# Tuning a nanobody against an archaeal sulfur transfer protein

The target is a small sulfur transfer protein from Euryarchaeota, involved in thiamine biosynthesis. The site combines an exposed strand edge, rich in charged side chains, with a hydrophobic patch that extends onto a neighboring helix.

Target sequence: MKVKVKVSLVGFEPKEKELILEENSTYLDILNIFSINPESVLILKDGSPVPLDDVVEEGEIKIMKVISGG

Starting nanobody: QVQLVESGGGLVQPGGSLRLSCAASGFTSSIKIMAWFRQAPGKEREGVSWLNTDDGDTTYVDSVKDRFTISRHNANNTVYLQMNMLKPEDTAIYYCAAMKLKVFIVTSDDYDYWGQGTQVTVSS

Predicted starting complex, target first:
């Protein structure tokens, strides 16, 4: 069963993508597909960070660059 | 460099069928997804159907599910869209697209290669 997810990218271009993923895909799988360093971002679902090894649920997420003070 | 050429568009009555073809040439070994998009007058280009060239997996937008079938025949990198039970709402320019990323992306911005399009008109 495939899972549809809208991804809002903050600090990237393009800003929004809609993906159709295999069931049991993880949030880390999304980062790997786009070659995003997992240490450089947070993924937010409903405003709360999600663990990267969690299975992706249908809905919307934000991937935000984490900027060190500095 | 990849070139995509669509064919098979035309005028058809509601309830009719058409089969679109997309022939890919050039450096096609890097292509992981081939897709059909469409653009109706006054609307944004929207995804219709997708095919993974490695394993043959497919998916569809809900509005065409059970009416359209994407397929690939042999190793010649030609992709087809069989469109059945056509409705006036299916009237659009249909575009073949391809990209190197191995993921079904509904939105058009990440597709590397595009054809010039073929017109499909469903009218009485």

All structures and binding changes here come from computer predictions, not from experiments. Residues are numbered sequentially along each chain, not by an antibody scheme.

In the starting model, the nanobody's CDR3 loop lies along the strand edge, where its Phe104 and Val106 form backbone hydrogen bonds with target Ile20 and Glu18, respectively. CDR2 sits by target Lys2. Every substitution is in the nanobody, and each mutant is compared with its parent, the best design so far.

Mutant 1. Ile105 to Val, Val106 to Ile and Thr107 to Gly, all in CDR3, give a poorer predicted binder. Ile105 rests against target Leu19 and Phe34, whereas the shorter valine only grazes Glu18 and Leu19. Gly107 loses a hydrogen bond to the target's Glu18 backbone. New contacts, from Ile106 to target Lys4 and from Val103 to target Leu19, apparently do not compensate.

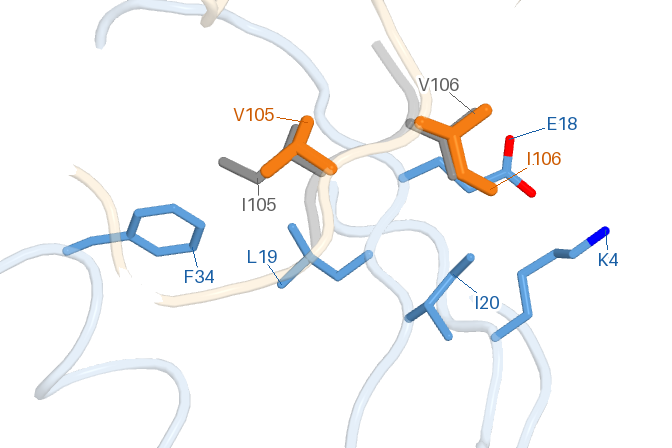
Val106 to Ile and Ile105 to Val, with old side chains gray, new ones orange, and target Lys4, Glu18, Leu19, Ile20 and Phe34 blue. Dashes in these pictures mark polar contacts in a single prediction; the text follows the consensus of the predictions, so the two can differ.

Mutant 2. Changing Asp57 to Trp in CDR2 and Val106 to Arg is predicted to be deleterious. In the parent, Asp57 forms a salt bridge with target Lys2, and Val106 lies against target Glu18 and Ile20. The mutant cannot be placed reliably, perhaps because it loses that charge pair and adds bulk at both positions.

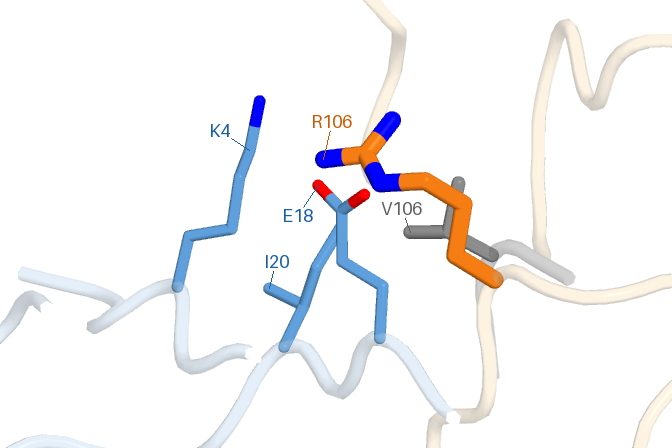
Val106 to Arg, overlaid on the parent's pose, with target Lys4, Glu18 and Ile20.

Mutant 3. With Thr58 to Leu and Asp110 to Tyr, the nanobody is a much poorer predicted binder. Thr58 only brushes target Lys2, but Asp110 makes a salt bridge with target Lys17 that tyrosine cannot reproduce. That loss is a plausible cause, though the new contacts are uncertain.

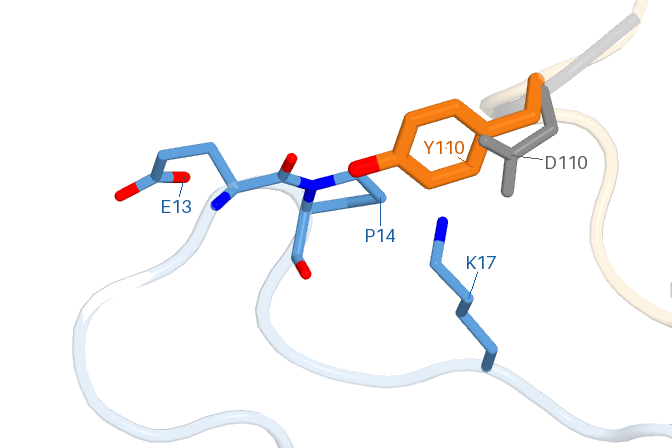
Asp110 to Tyr, overlaid on the parent's pose, with target Glu13, Pro14 and Lys17.

Mutant 4. Asp57 to Gln, Phe104 to Glu and Thr107 to Glu are predicted to be strongly deleterious together, and no dependable binding mode emerges. The Phe104 ring that covers target Lys2 and Ile20 is gone, and an acid at 107 may be repelled by target Glu18.

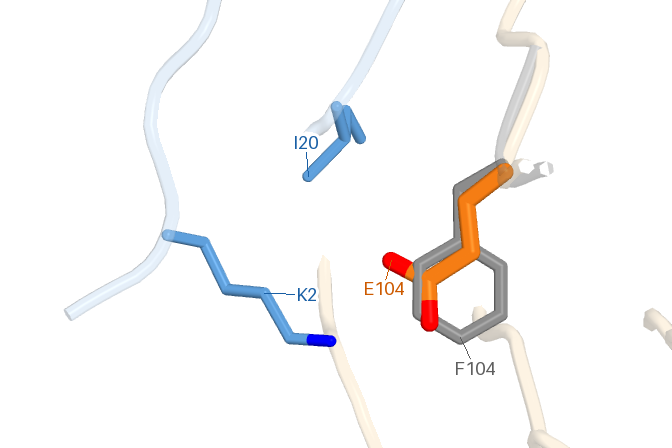
Phe104 to Glu beside target Lys2 and Ile20.

Mutant 5. Combining Val103 to Leu, Ile105 to Ala and Asp109 to Phe yields a far poorer predicted binder. The parent's Val103 touches target Ile33, and its Asp109 touches target Pro14. The mutant's placement is unclear, but alanine is probably too small to fill Ile105's place on the hydrophobic patch.

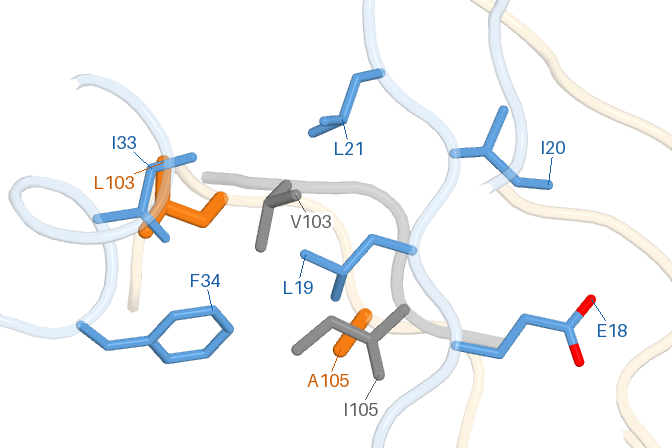
Val103 to Leu and Ile105 to Ala, overlaid on the parent's pose, with target Leu19, Ile33 and Phe34.

Mutant 6. Asn52 to Asp, Asp57 to Ser and Met99 to His are jointly predicted to be deleterious. Positions 52 and 99 make no consistent target contact before or after. Ser57 only skims target Lys2 and Glu22, suggesting that the lost salt bridge to Lys2 outweighs any relief from repulsion by Glu22.

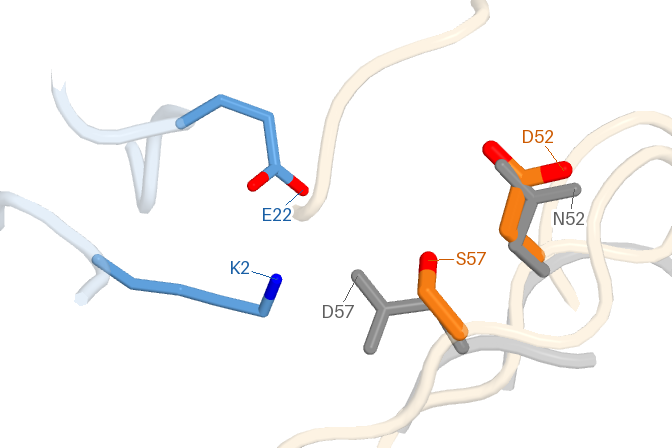
Asp57 to Ser and Asn52 to Asp, with target Lys2 and Glu22.

Mutant 7. A nanobody carrying Leu101 to Trp, Phe104 to Met and Val106 to Asn is a much poorer predicted binder, with no well-defined complex. Tryptophan may crowd target Phe34, which Leu101 contacts. The other substitutions remove an aromatic ring and a branched hydrophobic side chain from around target Ile20.

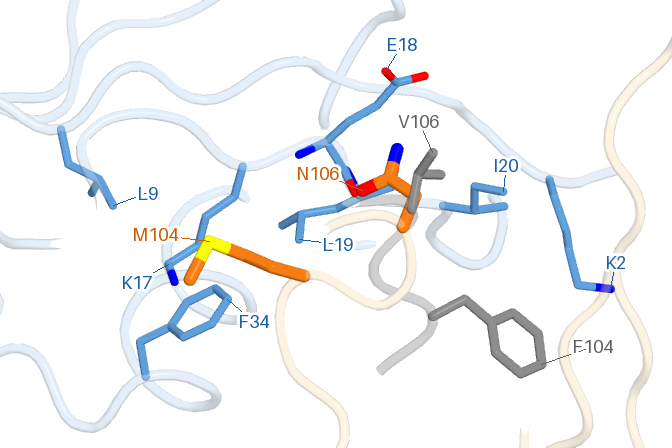
Phe104 to Met and Val106 to Asn, overlaid on the parent's pose, with target Lys2, Glu18 and Ile20.

Mutant 8. Asn52 to Ser, Thr59 to Tyr and Ile105 to Val give a better predicted binder, which replaces the starting design as parent. Tyr59 contacts target Lys2 and Ile20 as threonine did, but its ring may cover them more fully. Ser52 makes no lasting contact, Val105 keeps target Leu19 but loses Phe34, and Thr107 gains packing against target Lys17. No single substitution can be credited.

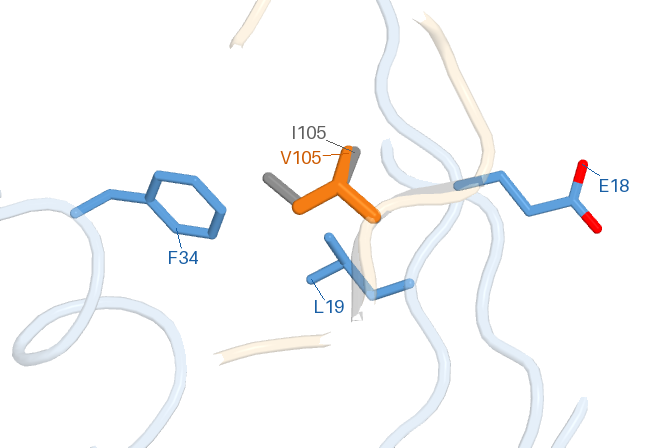
Ile105 to Val with target Glu18, Leu19 and Phe34.

Mutant 9. Pairing Val103 to Leu with Asp109 to Trp is predicted to be strongly deleterious. Both side chains grow, at positions that meet target Ile33 and Pro14, respectively, and the complex becomes uncertain. As in mutant 5, one or both positions may have little room to spare.

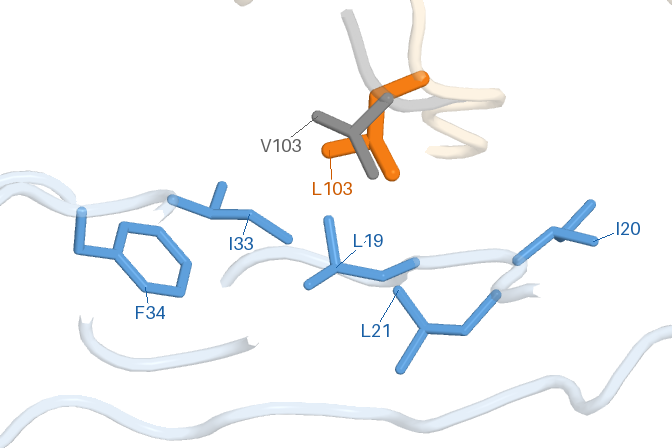
Val103 to Leu with target Leu19, Leu21, Ile33 and Phe34.

Mutant 10. Leu101 to Ile together with Val105 to Ile is predicted to be beneficial, and both carry forward. Ile101 retains the contact with target Phe34, while Ile105 again spans target Leu19 and Phe34. A closer fit around that aromatic ring could explain the gain.

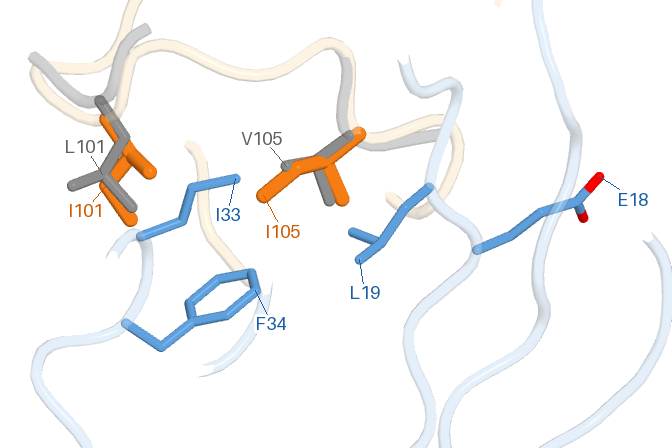
Val105 to Ile and Leu101 to Ile, with target Leu19, Ile33 and Phe34.

Mutant 11. Ile101 to Pro, Thr107 to Leu and Asp110 to Glu make a far poorer predicted binder, whose contacts cannot be trusted. Proline may distort CDR3 near target Phe34, and leucine lacks the hydroxyl with which Thr107 probably bonds to the target's Glu18 backbone. Glu110 keeps the charge that pairs with target Lys17, on a longer arm.

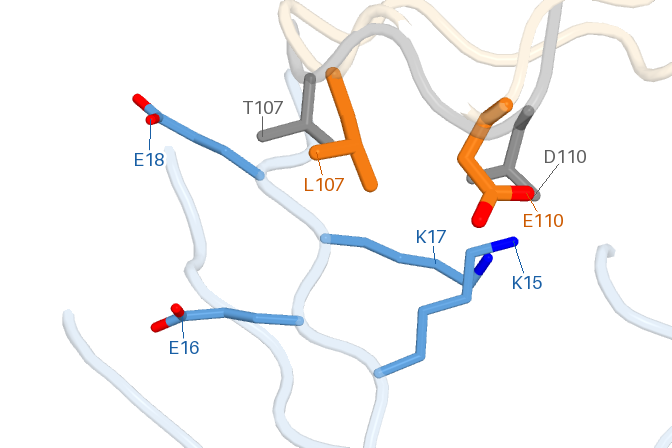
Thr107 to Leu and Asp110 to Glu, overlaid on the parent's pose, with target Lys17 and Glu18.

Mutant 12. The combination of Asp57 to Tyr, Asp109 to Tyr and Asp110 to Gln is predicted to be highly deleterious. Asp109 has no stable contact in this parent, but the other two acids pair with target Lys2 and Lys17. Losing both salt bridges may be why no convincing complex appears.

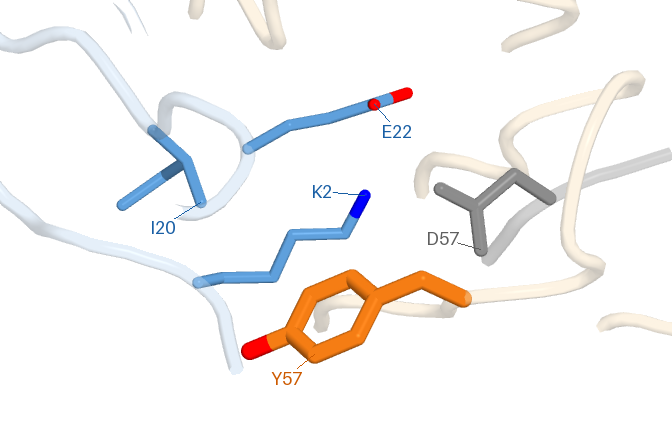
Asp57 to Tyr with target Lys2, Ile20 and Glu22.

Mutant 13. Changing Tyr59 to Phe, Ile105 to Gln and Asp110 to Glu produces a much poorer predicted binder with an unresolved position on the target. Phe59 retains a ring and Glu110 a negative charge. The sharpest chemical change is at 105, where a polar amide probably suits target Leu19 and Phe34 badly.

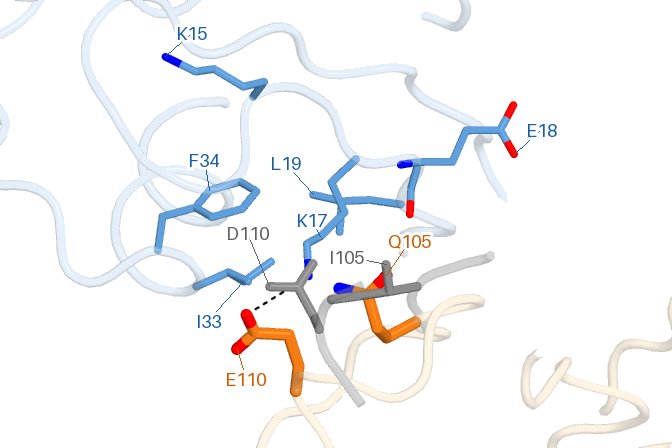
Ile105 to Gln and Asp110 to Glu, with target Lys17, Leu19 and Phe34.

Mutant 14. Thr53 to Ile, Ile105 to Val and Ser108 to Thr are predicted to be beneficial together, making this the new parent. Positions 53 and 108 have no persistent target contact in either form. Val105 gives up target Phe34 but holds Leu19, and Thr107 adds packing against target Glu18. These contacts do not clearly explain the gain.

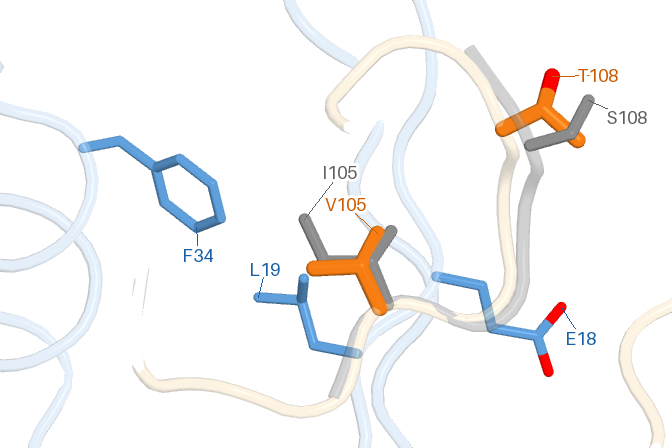
Ile105 to Val and Ser108 to Thr, with target Glu18, Leu19 and Phe34.

Mutant 15. With Thr58 to Ser, Thr107 to Ile and Asp109 to Phe, the design is a far poorer predicted binder and has no reliable placement. Thr58 is peripheral, so likelier causes are the missing hydroxyl at 107, beside target Lys17 and Glu18, or the bulky ring near target Pro14.

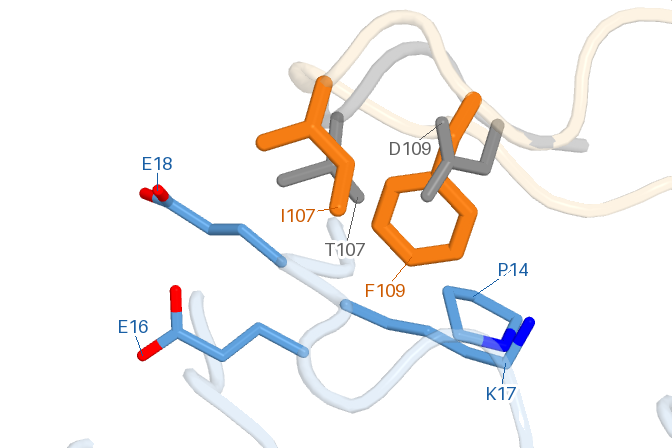
Thr107 to Ile and Asp109 to Phe, overlaid on the parent's pose, with target Pro14, Lys17 and Glu18.

Mutant 16. Phe104 to Tyr, Val106 to Thr and Asp110 to Glu are predicted to be strongly deleterious as a set. The backbone hydrogen bonds, packing and salt bridge all survive. Thr106 even adds a hydrogen bond to target Glu18, and Glu110 adds packing against target Lys17, so the contacts leave this result unexplained.

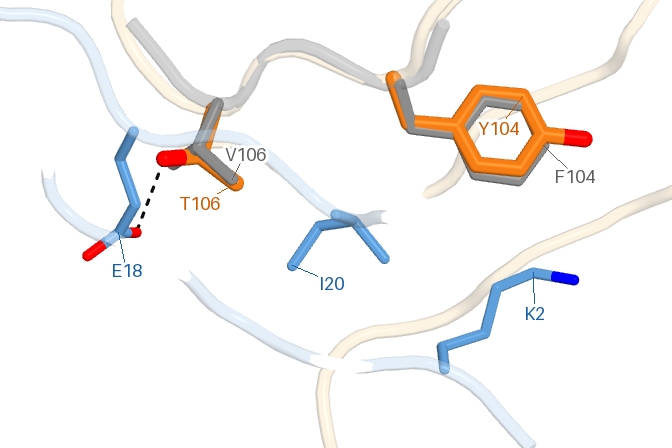
Phe104 to Tyr and Val106 to Thr, with target Lys2, Glu18 and Ile20.

Mutant 17. Thr107 to Val plus Asp109 to Thr gives a much poorer predicted binder, with an uncertain interface. Valine has nearly threonine's shape but no hydroxyl, hinting that the hydrogen bond to the target's Glu18 backbone matters. Removing the acid beside target Pro14 may also contribute.

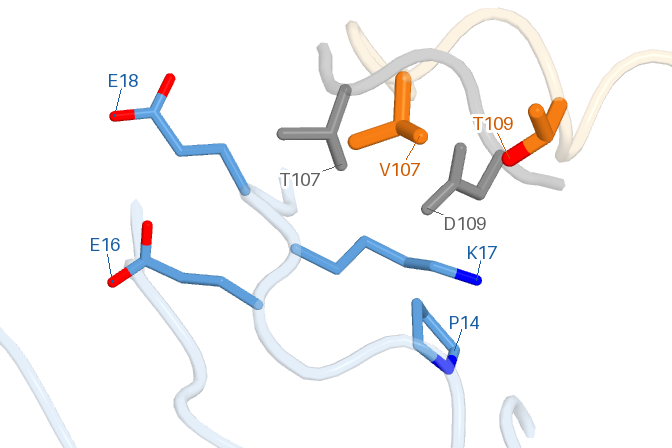
Thr107 to Val and Asp109 to Thr, with target Pro14, Glu16, Lys17 and Glu18.

The best design is mutant 14, a far better predicted binder than the start, with a confidently modelled interface. Its net substitutions are Asn52 to Ser, Thr53 to Ile, Thr59 to Tyr, Leu101 to Ile, Ile105 to Val and Ser108 to Thr.

Final nanobody: QVQLVESGGGLVQPGGSLRLSCAASGFTSSIKIMAWFRQAPGKEREGVSWLSIDDGDTYYVDSVKDRFTISRHNANNTVYLQMNMLKPEDTAIYYCAAMKIKVFVVTTDDYDYWGQGTQVTVSS

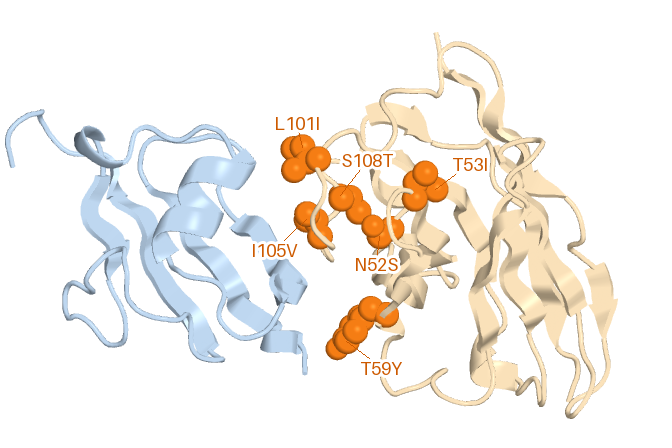
The final complex, with the target pale blue, the nanobody pale orange and side chains that differ from the start as orange spheres.

For this target, the predictions favor a CDR3 that pairs with the strand edge at target Glu18 and Ile20, using Phe104 and Val106, with Thr107 adding a hydrogen bond. They favor branched aliphatic side chains on the hydrophobic patch: Ile101 against target Phe34, Val103 against target Ile33, and valine or isoleucine at 105 against target Leu19. On the flanks, the preferred designs pair Asp57 and Asp110 with target Lys2 and Lys17, and lay Tyr59 over target Lys2 and Ile20.

Because the substitutions come in groups, advice on any single position is tentative. Still, the predictions argue against removing either salt bridge, replacing Thr107 or Asp109, enlarging Val103, or putting polar side chains at 104 to 106. Even the conservative Asp110 to Glu appears only in much poorer predicted binders.